Designing a minibinder against an Mrr domain protein

The site on this target, a type IV restriction endonuclease Mrr domain-containing protein from Gammaproteobacteria, mixes aliphatic and aromatic side chains with acids and bases, spread over helices and loops. A binder has to cover the nonpolar parts without leaving a charge buried and unpaired. Binding was never measured; every structure and effect here comes from a prediction model.

Target sequence: MSWAQYEKVCEKILKYLFPNDLHGWHSQKRTDDGLNRYDYVCRVRPTTEFWKFVIDHLDSRYVLFEFKNYSGRIKQGQILTTEKYLLERGLRRMAIIMTRVGAEPHAVAMTQGAMREQGKLMLIVNDEKVCEMLHMKERGEDPTDCLFEIADNFLLTLPR

The 75-residue starting binder: MKKKNISLAEKLEEKLKSNGSVASKAKELIDEYGPEIADIDIEDLIDEIDNSEGSPKFIKYARLVLLLMPIFLKQ

Folding the sequences together gives this model.
């Protein structure tokens, strides 16, 4: 599957999961790894407790979606570009980084540093978690509970 | 989407309802259906996602594409 196909599928899934939660899907062209790629910035509405947390406690009007179509774990270089974007733009204190299998320890450490030092929350969401959210939606459950669990685990385990 | 690809995709999805993690199910599919999976046109599955708007079929095809992506993304 090409990067364009992966990004298209991820966008459709996210729109299916969060149809009333996220608005203003603004695509952005990226060249951070020598390939033309797009990510999305969405305006958040306070539709669930998770999205209220994003607005009220992170002071984030927008969320960035990154789509990392690597067969292996993502590395700290992929986190640096996301962190730079969040630091350079206002009201964007949260990113959801869609990955196939997750991130290497150095990349995780970088996301932890961004939260501790700058209050920027970068959640890494792998294919298994996306499938779980789809299953929750099918059962009539709230898929943002999956995201909230990821965020809580991340925040509760931040190293000093 | 070609009728052959839809039938195979449905068989693979039914197999994925068995016990186990997403990763172990993907490995089982590769081991059992590897040659047949290589014949799947991922564009056809993506078209089914586009055509299944908010129906239970959307969730099925979306999950199937995600589980098969490691096969189609080989470096």
């Amino acid at each position: 599957m090409s990067w364009a196909q992966y990004e298209k599928v991820c966008e459709k899934i996210l729109k299916y999961l969060f149809p009333n939660d996220l608005h203003g899907w603004h695509s952005q062209k990226r060249t951070d790894d020598g390939l033309n790629r797009y990510d999305y910035v969405c305006r958040v509405r306070p539709t669930t407790e998770f999205w209220k947390f994003v607005i009220d406690h992170l002071d984030s009007r927008y969320v960035l979606f990154e789509f990392k179509n690597y067969s292996g774990r993502i590395k700290q270089g992929q986190i640096l570009t996301t962190e730079k974007y969040l630091l350079e733009r206002g009201l964007r204190r949260m990113a959801i980084i869609m990955t196939r299998v997750g991130a290497e320890p150095h990349a995780v450490a970088m996301t932890q540093g961004a939260m501790r030092e700058q209050g920027k929350l970068m959640l890494i969401v792998n294919d298994e978690k996306v499938c779980e959210m789809l299953h929750m939606k099918e059962r009539g459950e709230d898929p943002t509970d999956c995201l909230f669990e990821i965020a809580d685990n991340f925040l509760l385990t931040l190293p000093r | 989407m070609k009728k052959k690809n839809i039938s195979l995709a449905e068989k693979l999805e039914e197999k994925l309802k068995s016990n186990g993690s997403v990763a172990s199910k993907a490995k089982e599919l590769i081991d059992e259906y590897g040659p047949e999976i290589a014949d799947i046109d991922i564009e056809d599955l993506i078209d089914e996602i586009d055509n299944s708007e908010g129906s239970p079929k959307f969730i099925k095809y979306a999950r199937l594409v995600l589980l098969l992506m490691p096969i189609f993304l080989k470096q």

The start has no reliable placement on the target. All substitutions are in the binder, and each variant is built on and compared with the best design so far.

L16R+A23Y+I59V ranks better than the start and becomes the best design so far. The binder now settles on the target, with V59, in helix 5, against target Y16, L134 and E138. A small branched side chain plausibly suits this partly nonpolar patch. R16 and Y23 make no lasting contact, but any of the substitutions could be responsible.

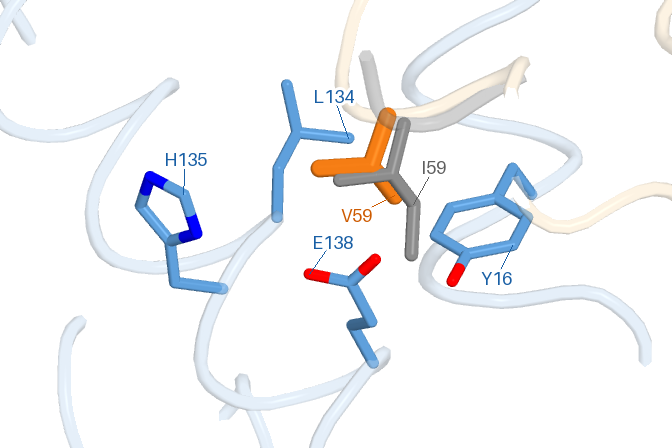
I59V with target Y16, L134, H135 and E138; the old side chain is gray, the new one orange and the target blue. These views use one predicted model apiece and draw its polar contacts as dashes; the description keeps to bonds found in a majority of the models.

I46L+M69L+P70M is predicted to be beneficial and is carried forward. In helix 4, I46 only grazed target Q5 and V9, whereas L46 rests on both and reaches K12. In helix 5, position 69 moves from target M1 to Q5 and Y6, and M70 adds target S71 to proline's contact with R100. Closer packing and a helix freed of a proline may both help.

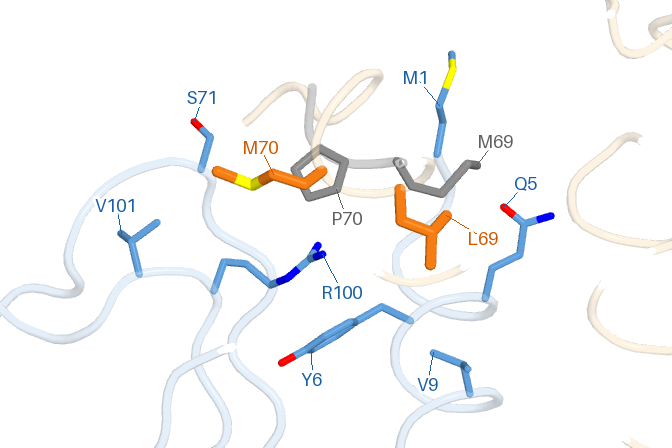
M69L+P70M with target M1, Q5, Y6, S71 and R100.

With F58Y+L66Q+M70Q, the design ranks far worse and loses its defined binding mode. F58 lay against target K12, I13 and Y16, L66 against Y6 and I13, and M70 against S71 and R100. Each substitution puts a polar group into a packed contact, where shedding water is probably costly.

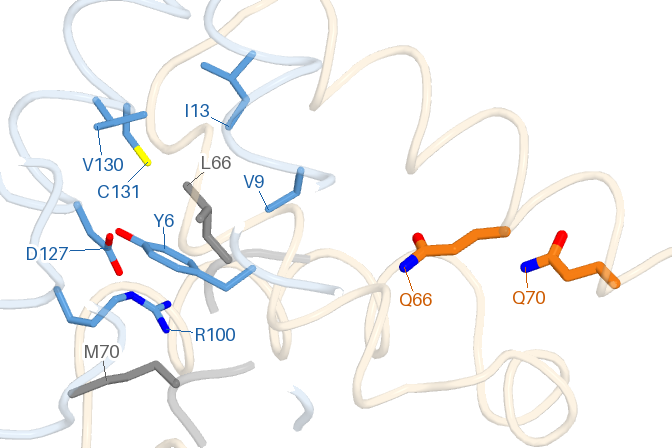
L66Q+M70Q, overlaid on the earlier pose, with target Y6, V9, I13 and R100.

I42N+D50N+V59A ranks worse. N42 gives up isoleucine's contact with target Q5, and uncharged N50 only brushes target K12, with which D50 formed a salt bridge. A59 keeps valine's neighbours with less bulk, and the binder shifts. The lost charge pair and thinner packing are both likely costs.

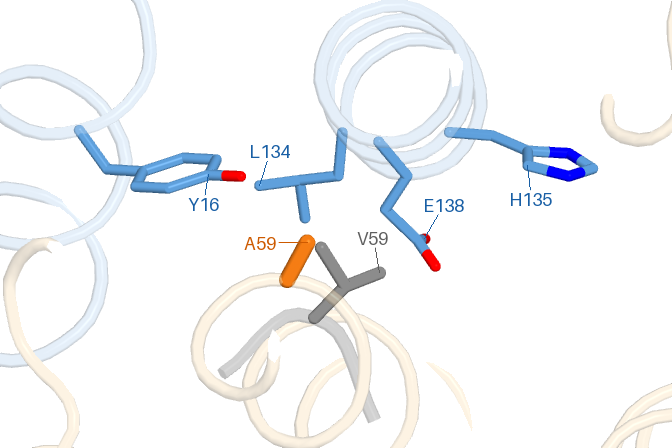
V59A with target Y16, L134, H135 and E138.

D50E+L73A is predicted to be neutral and is not kept. E50 preserves the salt bridge to target K12, so either acid seems to serve. A73 leaves the target loop of N69, Y70 and S71 and just grazes S2, which suggests that leucine's packing there is dispensable.

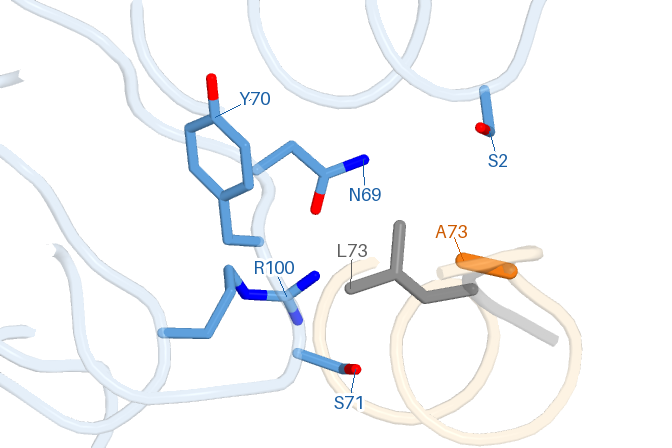
L73A with target S2, N69, Y70, S71 and R100.

For E43D+L69K+L73Q the prediction is strongly deleterious, with no dependable placement left. E43 had hydrogen-bonded to target Q5, L69 had covered Q5 and Y6, and L73 had met the loop. Since alanine was tolerated at 73, a lysine charge in the packed position 69 is a reasonable suspect.

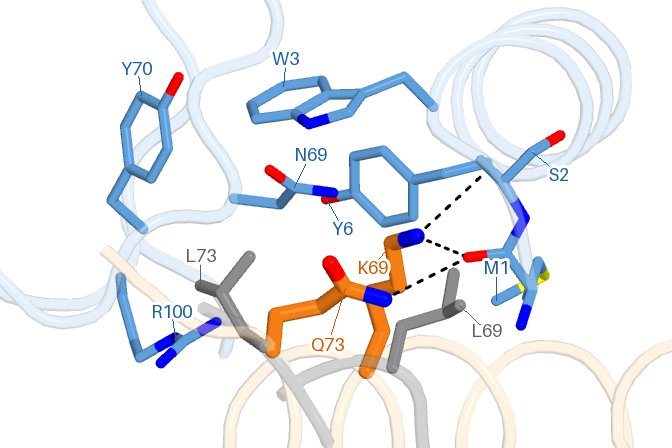
L69K+L73Q with target M1, S2, Y6, N69, Y70 and R100.

P56R+L66N ranks far worse, and the model again cannot place the binder reliably. P56 was only marginally in contact with target E138, while L66 sat on target Y6 and I13 and made a backbone hydrogen bond to R100. Both amides tried at 66 accompany a lost pose, pointing to a need for a hydrocarbon side chain.

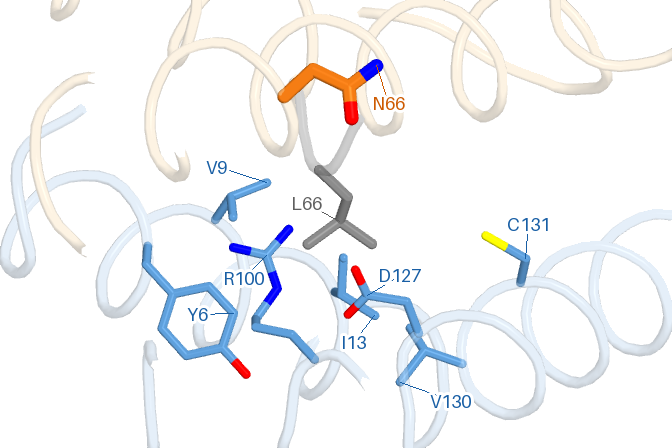
L66N, overlaid on the earlier pose, with target Y6, V9, I13 and R100.

P56K+L64I ranks better and is adopted. K56 skims target E138 as proline did, and position 64 stays clear of the target. The contacts do not explain the gain, though a positive charge near the glutamate could help.

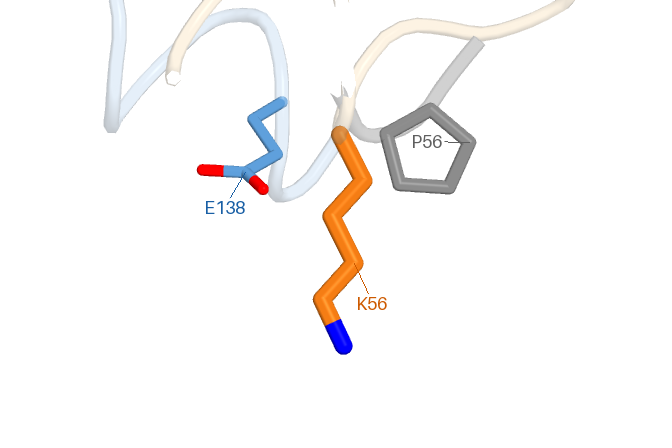
P56K with target E138.

E43D+F72R is predicted to be beneficial, making it the best design so far. The shorter D43 retains the hydrogen bond to target Q5, and R72 donates another to Q5 where phenylalanine had no stable contact. A glutamine amide can donate and accept at once, so this pairing may explain the gain. It also makes E43D an unlikely cause of the earlier lost pose.

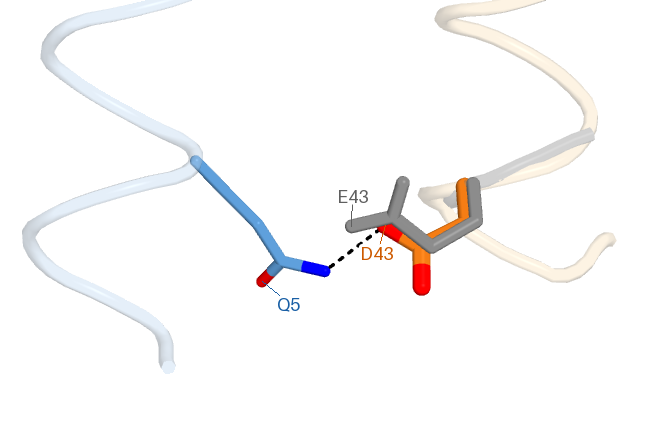
E43D with target Q5.

The variant A26N+L29I ranks worse. Neither helix 2 position holds a contact with the target before or after. Asparagine and isoleucine favor helices less than the residues they replace, so the cost may lie in the binder's own fold.

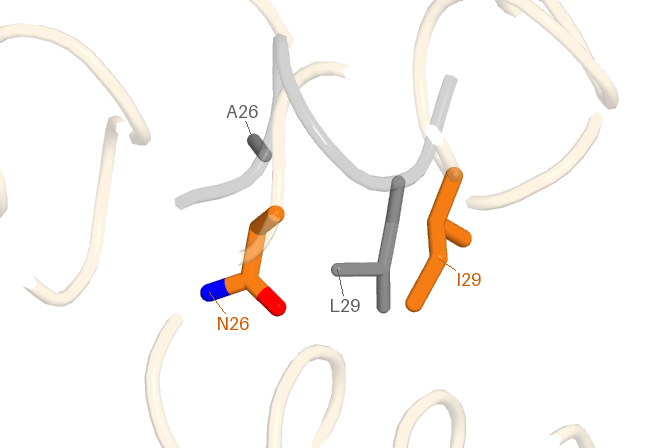
A26N+L29I, with no target residue close enough to draw.

N5L+D44E is predicted to be strongly deleterious. These positions, in helices 1 and 4, remain out of contact with the target. Binder S55 loses its hydrogen bond to target Y16, but the link to the substitutions is unclear.

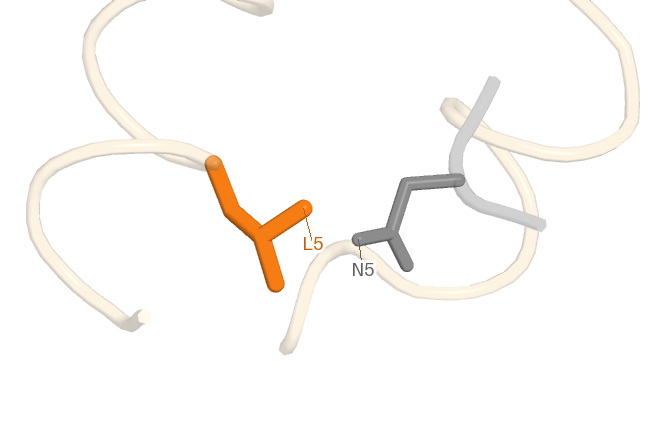
N5L, with the old binder overlaid on the new pose and no target residue nearby.

L46I+L69D ranks far worse. I46 keeps target Q5 and V9 but no longer reaches K8 or K12. D69 leaves target Q5 and Y6 for a salt bridge with R100 and a hydrogen bond to the M1 backbone. These polar contacts apparently do not make up for the packing the leucines supplied.

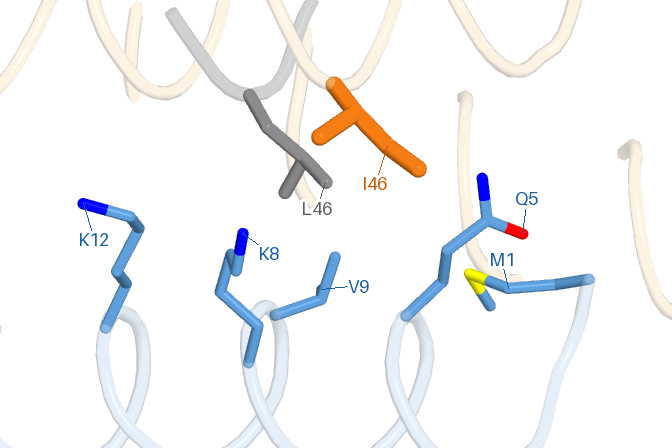
L46I with target Q5, K8, V9 and K12.

For K25V+K74L the prediction is beneficial, and both are kept. V25 drops lysine's faint contact with target D127, and L74 only grazes target S71, whose backbone K74 had hydrogen-bonded. The gain may arise nearby: binder S21 now meets target E128, while V22 lies against D127 and hydrogen-bonds to E128 through its backbone.

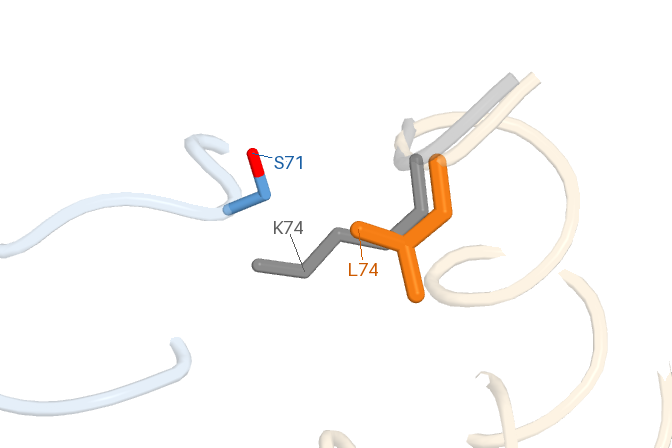
K74L with target S71.

K3E+K4L+A26N ranks far worse. None of these positions engages the target, yet binder S21 and V22 lose their contacts with target E128, and binder R63 its hydrogen bond to target H135. The effect looks indirect. This is another setback involving A26N, although it is never tested alone.

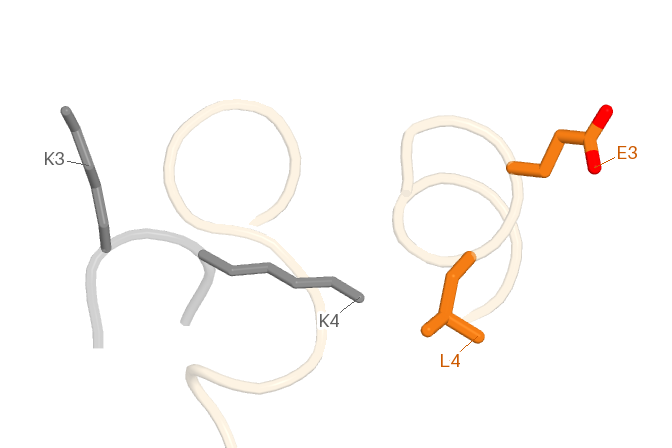
K3E+K4L, with the old binder overlaid on the new pose and no target residue nearby.

K15A+I40V is predicted to be highly deleterious and leaves no settled pose. Neither K15 in helix 1 nor I40 in a loop had a persistent target contact, so the interface offers no explanation. Shortening them may weaken the binder's fold.

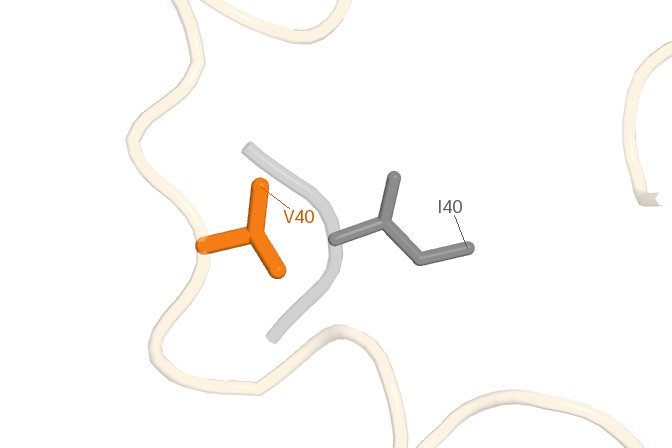
I40V, overlaid on the earlier pose, with no target residue nearby.

With S21T+L69M+M70D, the design ranks far worse. T21 loses serine's contact with target E128, and M69 keeps target Y6 but not S2 or Q5. D70 trades methionine's packing for a salt bridge with target R100, but also sits near target D127, which probably repels it. Binder V22 and Y23 lose contacts too.

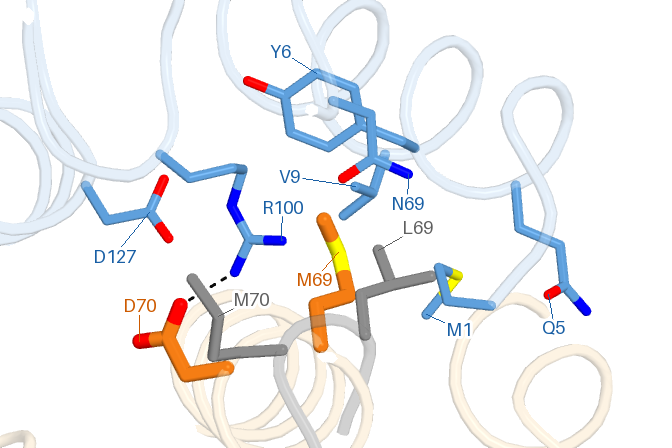
L69M+M70D with target Q5, Y6, R100 and D127.

D44E+L68I also ranks far worse. E44 stays off the target, while I68 gains a contact with target L134 that leucine lacked. Meanwhile binder D43 loses its bond to target Q5, and S21 and V22 their contacts with E128, perhaps outweighing that addition. D44E is again present, but is not isolated.

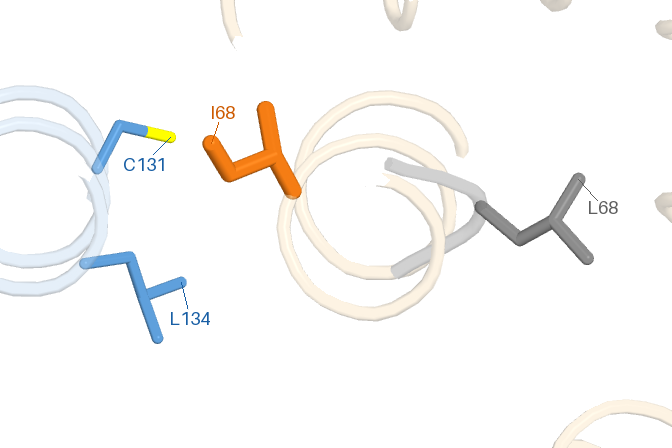
L68I, with the old binder overlaid on the new pose, beside target C131 and L134.

The best design overall is the K25V+K74L variant, which ranks far better than the start and has a confidently predicted interface. It carries L16R+A23Y+K25V+E43D+I46L+P56K+I59V+L64I+M69L+P70M+F72R+K74L.

Final sequence: MKKKNISLAEKLEEKRKSNGSVYSVAKELIDEYGPEIADIDIDDLLDEIDNSEGSKKFVKYARIVLLLLMIRLLQ

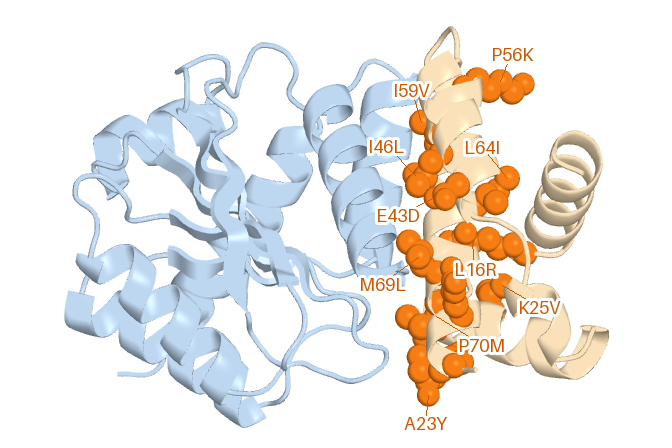
The final complex, with the target pale blue, the binder pale orange and side chains changed from the start as orange spheres.

The predictions favor nonpolar side chains from binder helices 4 and 5 at the centre of the interface: L46 on target Q5, V9 and K12, F58 on K12, I13, Y16 and L134, V59 on Y16, L134 and E138, L66 and L69 on Y6, and M70 on S71 and R100. Position 73 appears to tolerate a smaller residue.

Around this core, they favor an acid at 50 for target K12, and D43 and R72 as hydrogen-bond partners for target Q5. The best design also bonds binder S55 to target Y16 and R63 to H135, and holds binder S21 and V22 against target E128.

They disfavor variants with polar or charged residues at 58, 66, 69 or 70, even when a salt bridge to target R100 results. Positions away from the interface are not automatically safe, as the variants containing A26N, D44E or K15A+I40V show. Because substitutions always came in groups, each single-position preference remains an inference.